How does a binder grip a surface made mostly of loops, where charges of both signs sit among greasy side chains and glycines offer little but backbone? That is the problem posed by this site on the killer suppression protein from Mycobacterium.

The target sequence is: MVGRDYLRGGSEQRGRFGGILIIVSFATPELRLLCEEPKVAKAKLGDDVARLLRARLADLRSADGLLDLPTGNPRIDGDSYLLDLGSSATMRWEPYGRSAKPAENGLLDWGRVNRVKLVQIDRNTR

The binder, a nanobody, starts as: EVQLVESGGGTVQPGGSLRLSCEVSGTISYLYRYGWDRQAPGKQRELVATIRLNGRTGYADSVKGRFAISRDKDKNTVYLEMNNLKPEDTAVYYCDVRFIASSSGRIHRSWGQGTQVTVSS

Folding the sequences together gives this model.
Amino acid sequence: MVGRDYLRGGSEQRGRFGGILIIVSFATPELRLLCEEPKVAKAKLGDDVARLLRARLADLRSADGLLDLPTGNPRIDGDSYLLDLGSSATMRWEPYGRSAKPAENGLLDWGRVNRVKLVQIDRNTR
Amino acid sequence: EVQLVESGGGTVQPGGSLRLSCEVSGTISYLYRYGWDRQAPGKQRELVATIRLNGRTGYADSVKGRFAISRDKDKNTVYLEMNNLKPEDTAVYYCDVRFIASSSGRIHRSWGQGTQVTVSS
Repeated sequence: MVGRDYLRGGSEQRGRFGGILIIVSFATPELRLLCEEPKVAKAKLGDDVARLLRARLADLRSADGLLDLPTGNPRIDGDSYLLDLGSSATMRWEPYGRSAKPAENGLLDWGRVNRVKLVQIDRNTR
Repeated sequence: EVQLVESGGGTVQPGGSLRLSCEVSGTISYLYRYGWDRQAPGKQRELVATIRLNGRTGYADSVKGRFAISRDKDKNTVYLEMNNLKPEDTAVYYCDVRFIASSSGRIHRSWGQGTQVTVSS
């Protein structure tokens, strides 16, 4: 259970360097199953992408803030946060709840975003 | 382009204190984290202290209670107060920042050339 694990114990590690633990959610039951059930991920995404998905979810669970993820070429595209699953696929995450509240300039304050919802996994044509 | 200039290093005796400063200049997009790293000879570079835009701070266990990070928002300057210094604190100290470039959405990290801190018995 990816999203709920971040509420439990990560606070102690996050406090070391001031980041905020990431709380994940999923836009659809299908996306949740992909993230929670390795066999479903393998069947739908193939072995390599499924392995990278698990690795990126582990990174999100342990990271000291969304912008500090160590791998996956993290980047911002409009109101979305993108993480690559190798060259074959890209995860698209969107802020939710209080993290979706824009700053005074009408734009998201990405330094304060810690609640993100997986909205799709895009397959790259190769 | 972001430029970082560290200052305030020097040589002190064990138990002594130093205050490091880092002035951040240049074209700045969305700067979300200031920090100090250090690297002793023959050792890997390690994160020592951080401060974020909301004022939250974080420290490596080896310096907690002895070091304090702060910033002056008006001057784009970050400080590291180092107290009760020990020989194992000897290292080059680097200011680092992380930011998002508005044109690309890419996450960037920059740091300066460093300032030497030596704690000699």

Residues are numbered sequentially along each chain, not by an antibody scheme. Every structure and change in binding here is a computational prediction, and none has been observed in an experiment.

How does R33Y, in the binder's CDR1 loop, look for binding? Poor; predicted binding deteriorates. The mutation trades a positive charge for an aromatic ring, but neither version settles into a reliable pose, so contacts cannot explain the loss. The starting sequence remains the running best.

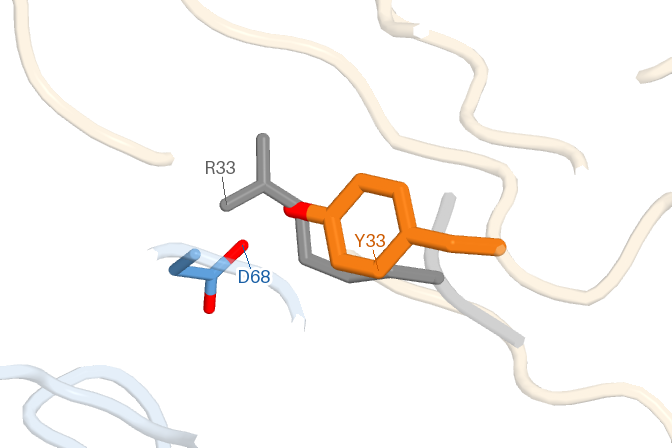
Binder mutation R33Y is shown with target D68, with the old side chain in gray, the new one in orange and the target in blue. These views use one predicted model apiece and draw its polar contacts as dashes; only those that persist from model to model count as bonds in the text.

Is I107R, in CDR3, likely to be harmful to binding? Yes, the prediction is that it does harm. A branched hydrophobic side chain gives way to a long, charged one. Again there is no dependable pose to interpret, and the binder keeps its isoleucine.

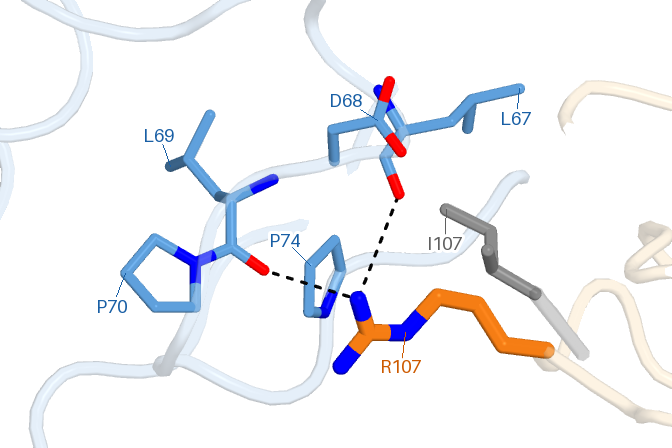
Binder mutation I107R is shown with target L67, D68, L69, P70 and P74.

Is the binder improved by R98I, also in CDR3? It appears so: predicted binding strengthens, and a credible pose emerges. The new isoleucine only grazes target L67 and D68, so the benefit may come more from removing an awkward arginine than from adding contact. This design becomes the running best.

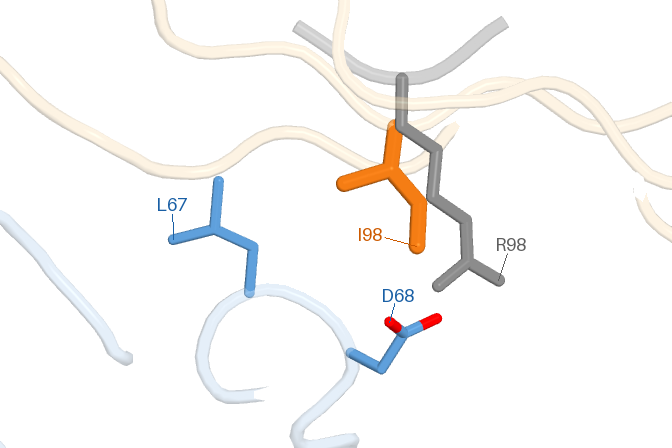
Binder mutation R98I is shown with target L67 and D68.

Would R52Y in CDR2, together with S102R and I107L in CDR3, make the nanobody bind any differently from the running best? Yes, it is predicted to bind far more weakly. Beforehand, binder R52 forms a salt bridge with target D68, hydrogen bonds to the backbone of F17 and lies against G18 and G19. Binder I107 rests on target L67, P74 and R75, while binder S102 makes no lasting contact. Afterward the pose is uncertain, and no single mutation can be blamed. All three are dropped.

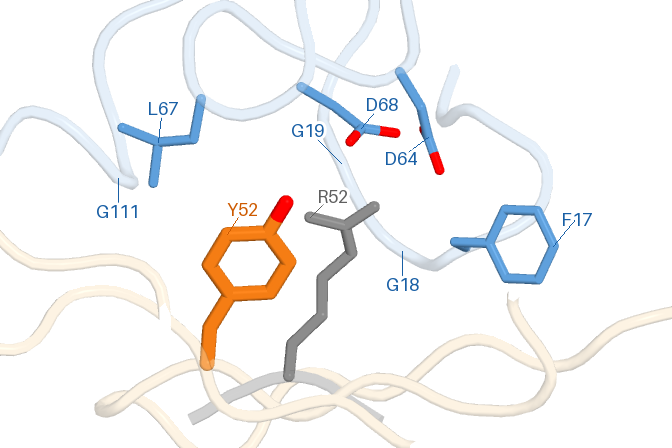
Binder mutation R52Y is shown with target residues including F17, G18, G19 and D68.

Is binding impaired by N54D in CDR2? No, it is predicted to stay about the same. Neither asparagine nor aspartate engages the target steadily, so the added negative charge seems to have no partner in this pose. The running best stands.

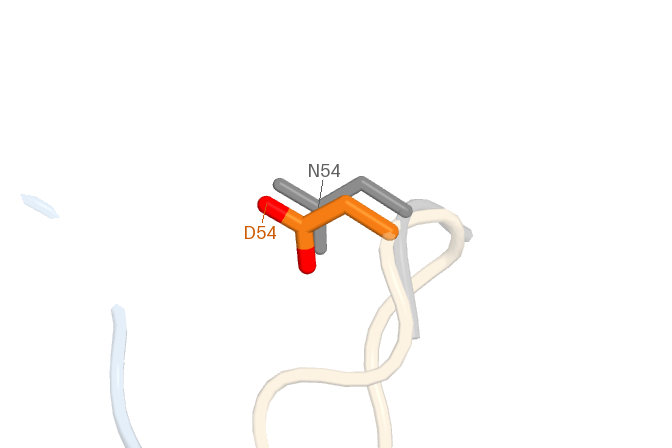
Binder mutation N54D is shown with no target residue close enough to draw.

How does R52V look for binding? Unremarkable, with computed binding essentially unchanged. Valine touches target G18 but gives up arginine's salt bridge and backbone hydrogen bond. Binder Y32 also lets go of target D68, and binder A60 of target F17. In return, binder Y30 meets target L67 and G111, and binder I98 settles against that same leucine. These gains may offset the losses, but the mutation is not kept.

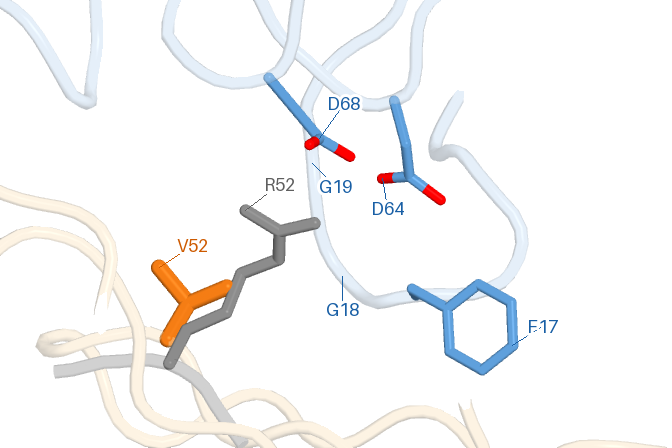
Binder mutation R52V is shown with target F17, G18, G19, D64 and D68.

Is combining Y30R in CDR1 with R52Y and N54D likely to be harmful? No, it is expected to benefit binding. Binder Y52 loses arginine's polar bonds but lies across target G18, G19 and G111, where the lack of side chains can let a flat ring approach closely. Binder position 54, previously idle, now forms a salt bridge with target R112, and binder R30 brushes target W110.

Nearby, binder Y32 moves from target D68 and G111 to D109 and W110, and binder R56 gains a hydrogen bond to the backbone of target G18. Since N54D alone is neutral, its new pairing probably depends on the accompanying changes. All three mutations enter the running best.

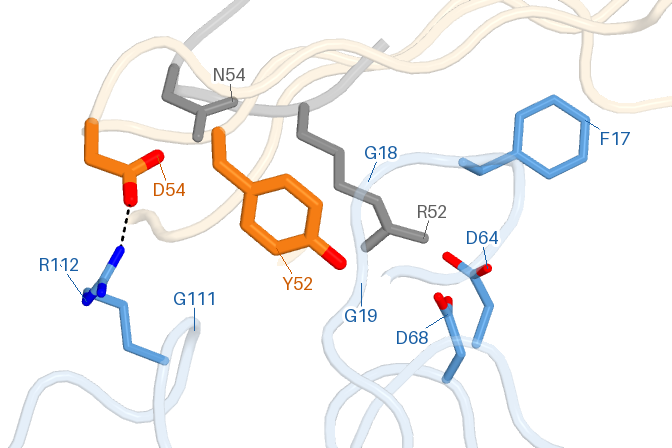
Binder mutations R52Y and N54D are shown with target residues including G18, G19, G111 and R112.

Is this binder improved by R109M in CDR3? It appears not; predicted binding worsens sharply. Binder R109 makes only glancing contact with target D68, yet with uncharged methionine there is no trustworthy pose. Attraction to that aspartate may matter more than the light contact suggests. The arginine stays.

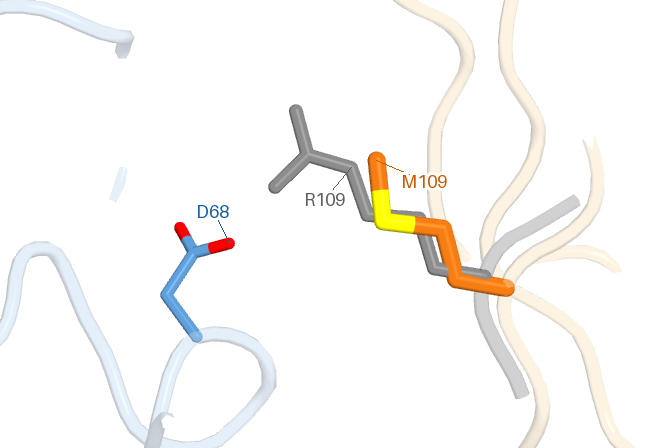
Binder mutation R109M, laid onto the earlier design's pose, is shown with target D68.

Would I107Y change how the nanobody binds? Yes, modelled binding is weaker. Binder I107 nestles among target L67, P74, I76 and Y81, with a hydrogen bond between its backbone and that of P74. Tyrosine keeps only the packing against L67 and P74, suggesting that the ring fits this hydrophobic patch poorly. Binder Y32 regains its hydrogen bond to target D68, but binder D54 ends up near the like-charged target D109. The mutation is discarded.

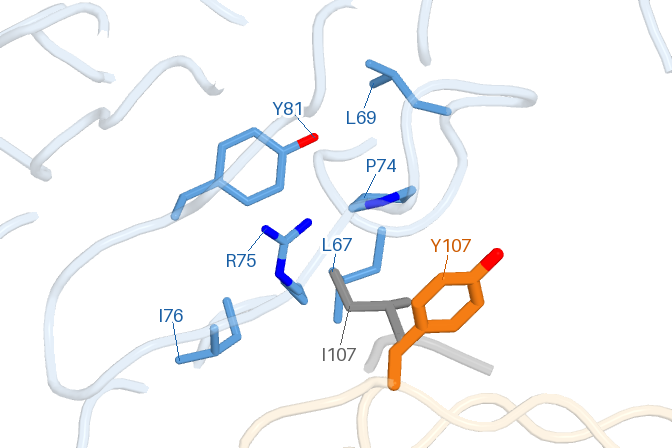
Binder mutation I107Y is shown with target residues including L67, P74, I76 and Y81.

Is binding impaired by I100F in CDR3? Yes, it is predicted to suffer. Isoleucine touches both I76 and W110 on the target, whereas phenylalanine touches only I76. Binder R106 gains packing with target R75, but binder I107 loses it with target P74, as does binder Y32 with target D109. Both side chains at position 100 are hydrophobic, so shape is the likelier problem. The running best is unchanged.

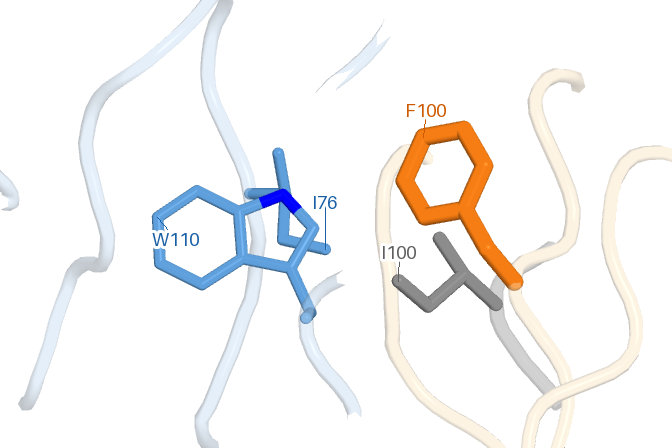
Binder mutation I100F is shown with target I76 and W110.

How do Y52R, D54N and I107L look together? Very poor; computed binding deteriorates greatly. The design replaces the ring on the target's glycines, the acid paired with target R112 and the isoleucine in the hydrophobic patch, and no reliable pose remains. Both designs containing I107L fare badly, which casts suspicion on leucine without isolating its effect. None of these changes is kept.

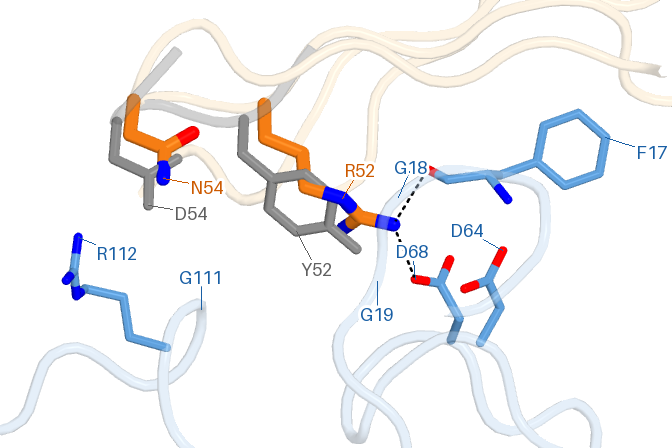
Binder mutations Y52R and D54N are shown with target residues including G18, G19, D68 and R112.

Is Y52T likely to be harmful to binding? Yes, it is predicted to be very harmful. Threonine holds none of tyrosine's contacts with target G18, G19 and G111. Binder R56 also loses its hydrogen bond to target G111, and binder Y32 leaves target D109. A small valine is tolerated in place of arginine in the earlier setting, so the need for a ring may be particular to this rearranged interface. Tyrosine stays.

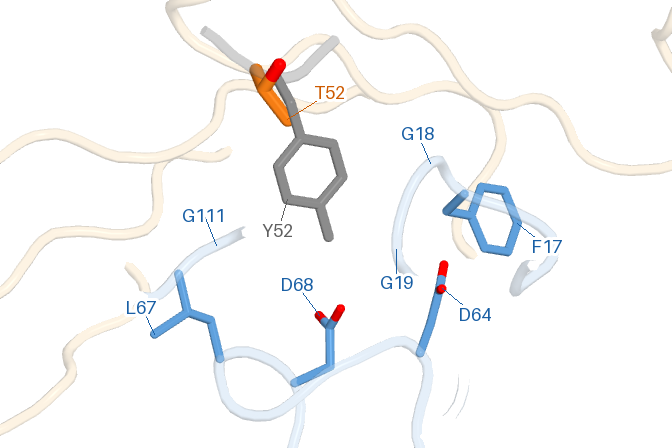
Binder mutation Y52T is shown with target residues including G18, G19 and G111.

Is the binder improved by R33N, R56K and I98H, one in each CDR? It appears not; modelled binding is far worse. In the running best, binder R33 forms a salt bridge with target D68, and binder I98 leans on target L67. Binder R56 lies against target R14 and I20 and hydrogen bonds to the backbones of G18 and G111, despite the nearby positive charges of target R14 and R112. The new design has no dependable pose, and any of its mutations could be responsible. It is set aside.

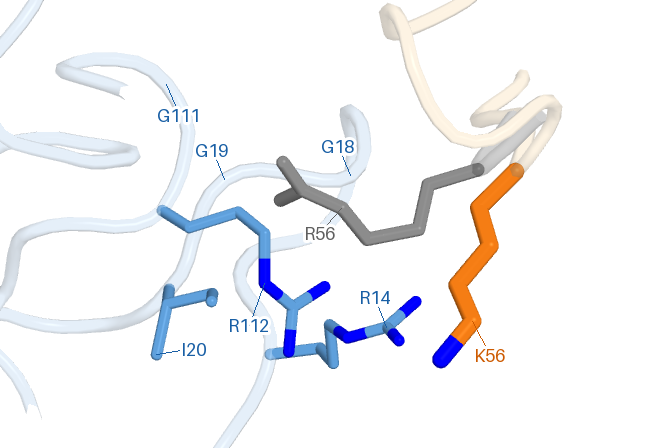
Binder mutation R56K, laid onto the earlier design's pose, is shown with target residues including R14, G18, I20 and G111.

Would H108E in CDR3 leave the nanobody binding any differently? Yes, it is predicted to bind far more strongly. Neither histidine nor glutamate makes steady contact with the target, and the added packing of binder D54 against target R112 seems too modest to explain the gain. A change in loop shape or longer-range electrostatics is possible. H108E joins the running best.

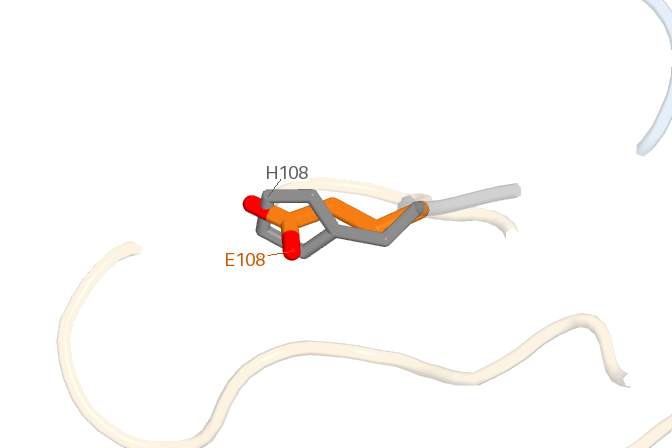
Binder mutation H108E is shown with no target residue close enough to draw.

Is binding impaired by Y32N in CDR1, T57V in CDR2 and R106N in CDR3? Yes, predicted binding declines. Binder position 32 leaves target D109 and W110 for L67. Binder position 106 trades a hydrogen bond to target N73 and packing against R75 for faint contact with both, while position 57 skims target G18 either way. Binder R30 gains contact with target L107 and the backbone of L108, apparently too little to compensate. The individual effects cannot be separated, and the design is dropped.

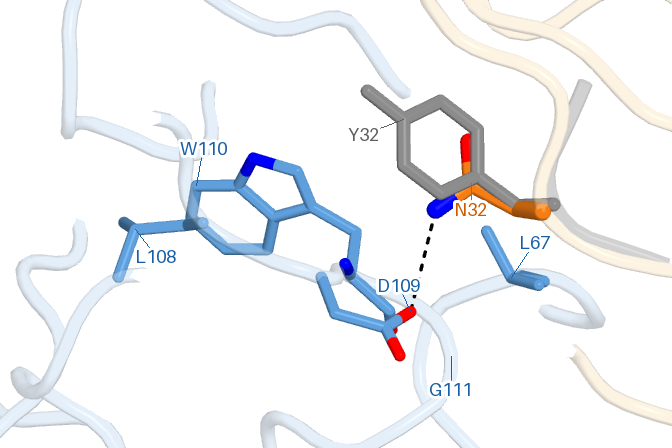
Binder mutation Y32N is shown with target residues including L67, D109 and W110.

The best design overall carries Y30R, R52Y, N54D, R98I and H108E. It has a confidently modelled interface and is predicted to bind far better than the start.

Its sequence is: EVQLVESGGGTVQPGGSLRLSCEVSGTISRLYRYGWDRQAPGKQRELVATIYLDGRTGYADSVKGRFAISRDKDKNTVYLEMNNLKPEDTAVYYCDVIFIASSSGRIERSWGQGTQVTVSS

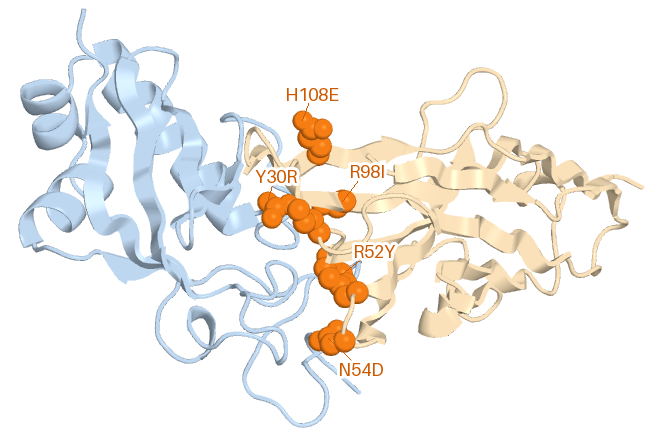
The final complex is shown with the target in pale blue, the binder in pale orange and the side chains that differ from the start as orange spheres.

For this target, the predictions favor branched hydrophobic side chains in CDR3, with binder I98, I100 and I107 covering target L67, P74, I76, Y81 and W110. Backbone hydrogen bonds from binder positions 105 and 107 accompany that packing. In CDR2, they favor a tyrosine at 52 over the target's glycines, together with an aspartate at 54 facing target R112 and an arginine at 56 reaching exposed backbone. Binder Y32 rests on target D109 and W110, while binder L47, T50 and A60 gather around target F17.

Complementary charges complete the modelled interface: binder R33 and R109 pair with target D68, and binder D61 with target R16. Glutamate is favored at binder position 108 even without direct contact. The predictions argue against aromatic rings at binder positions 100 and 107, arginine at 98 or 107, losing the positive charge at 33 or 109, and shrinking Y52 once the interface has formed around it.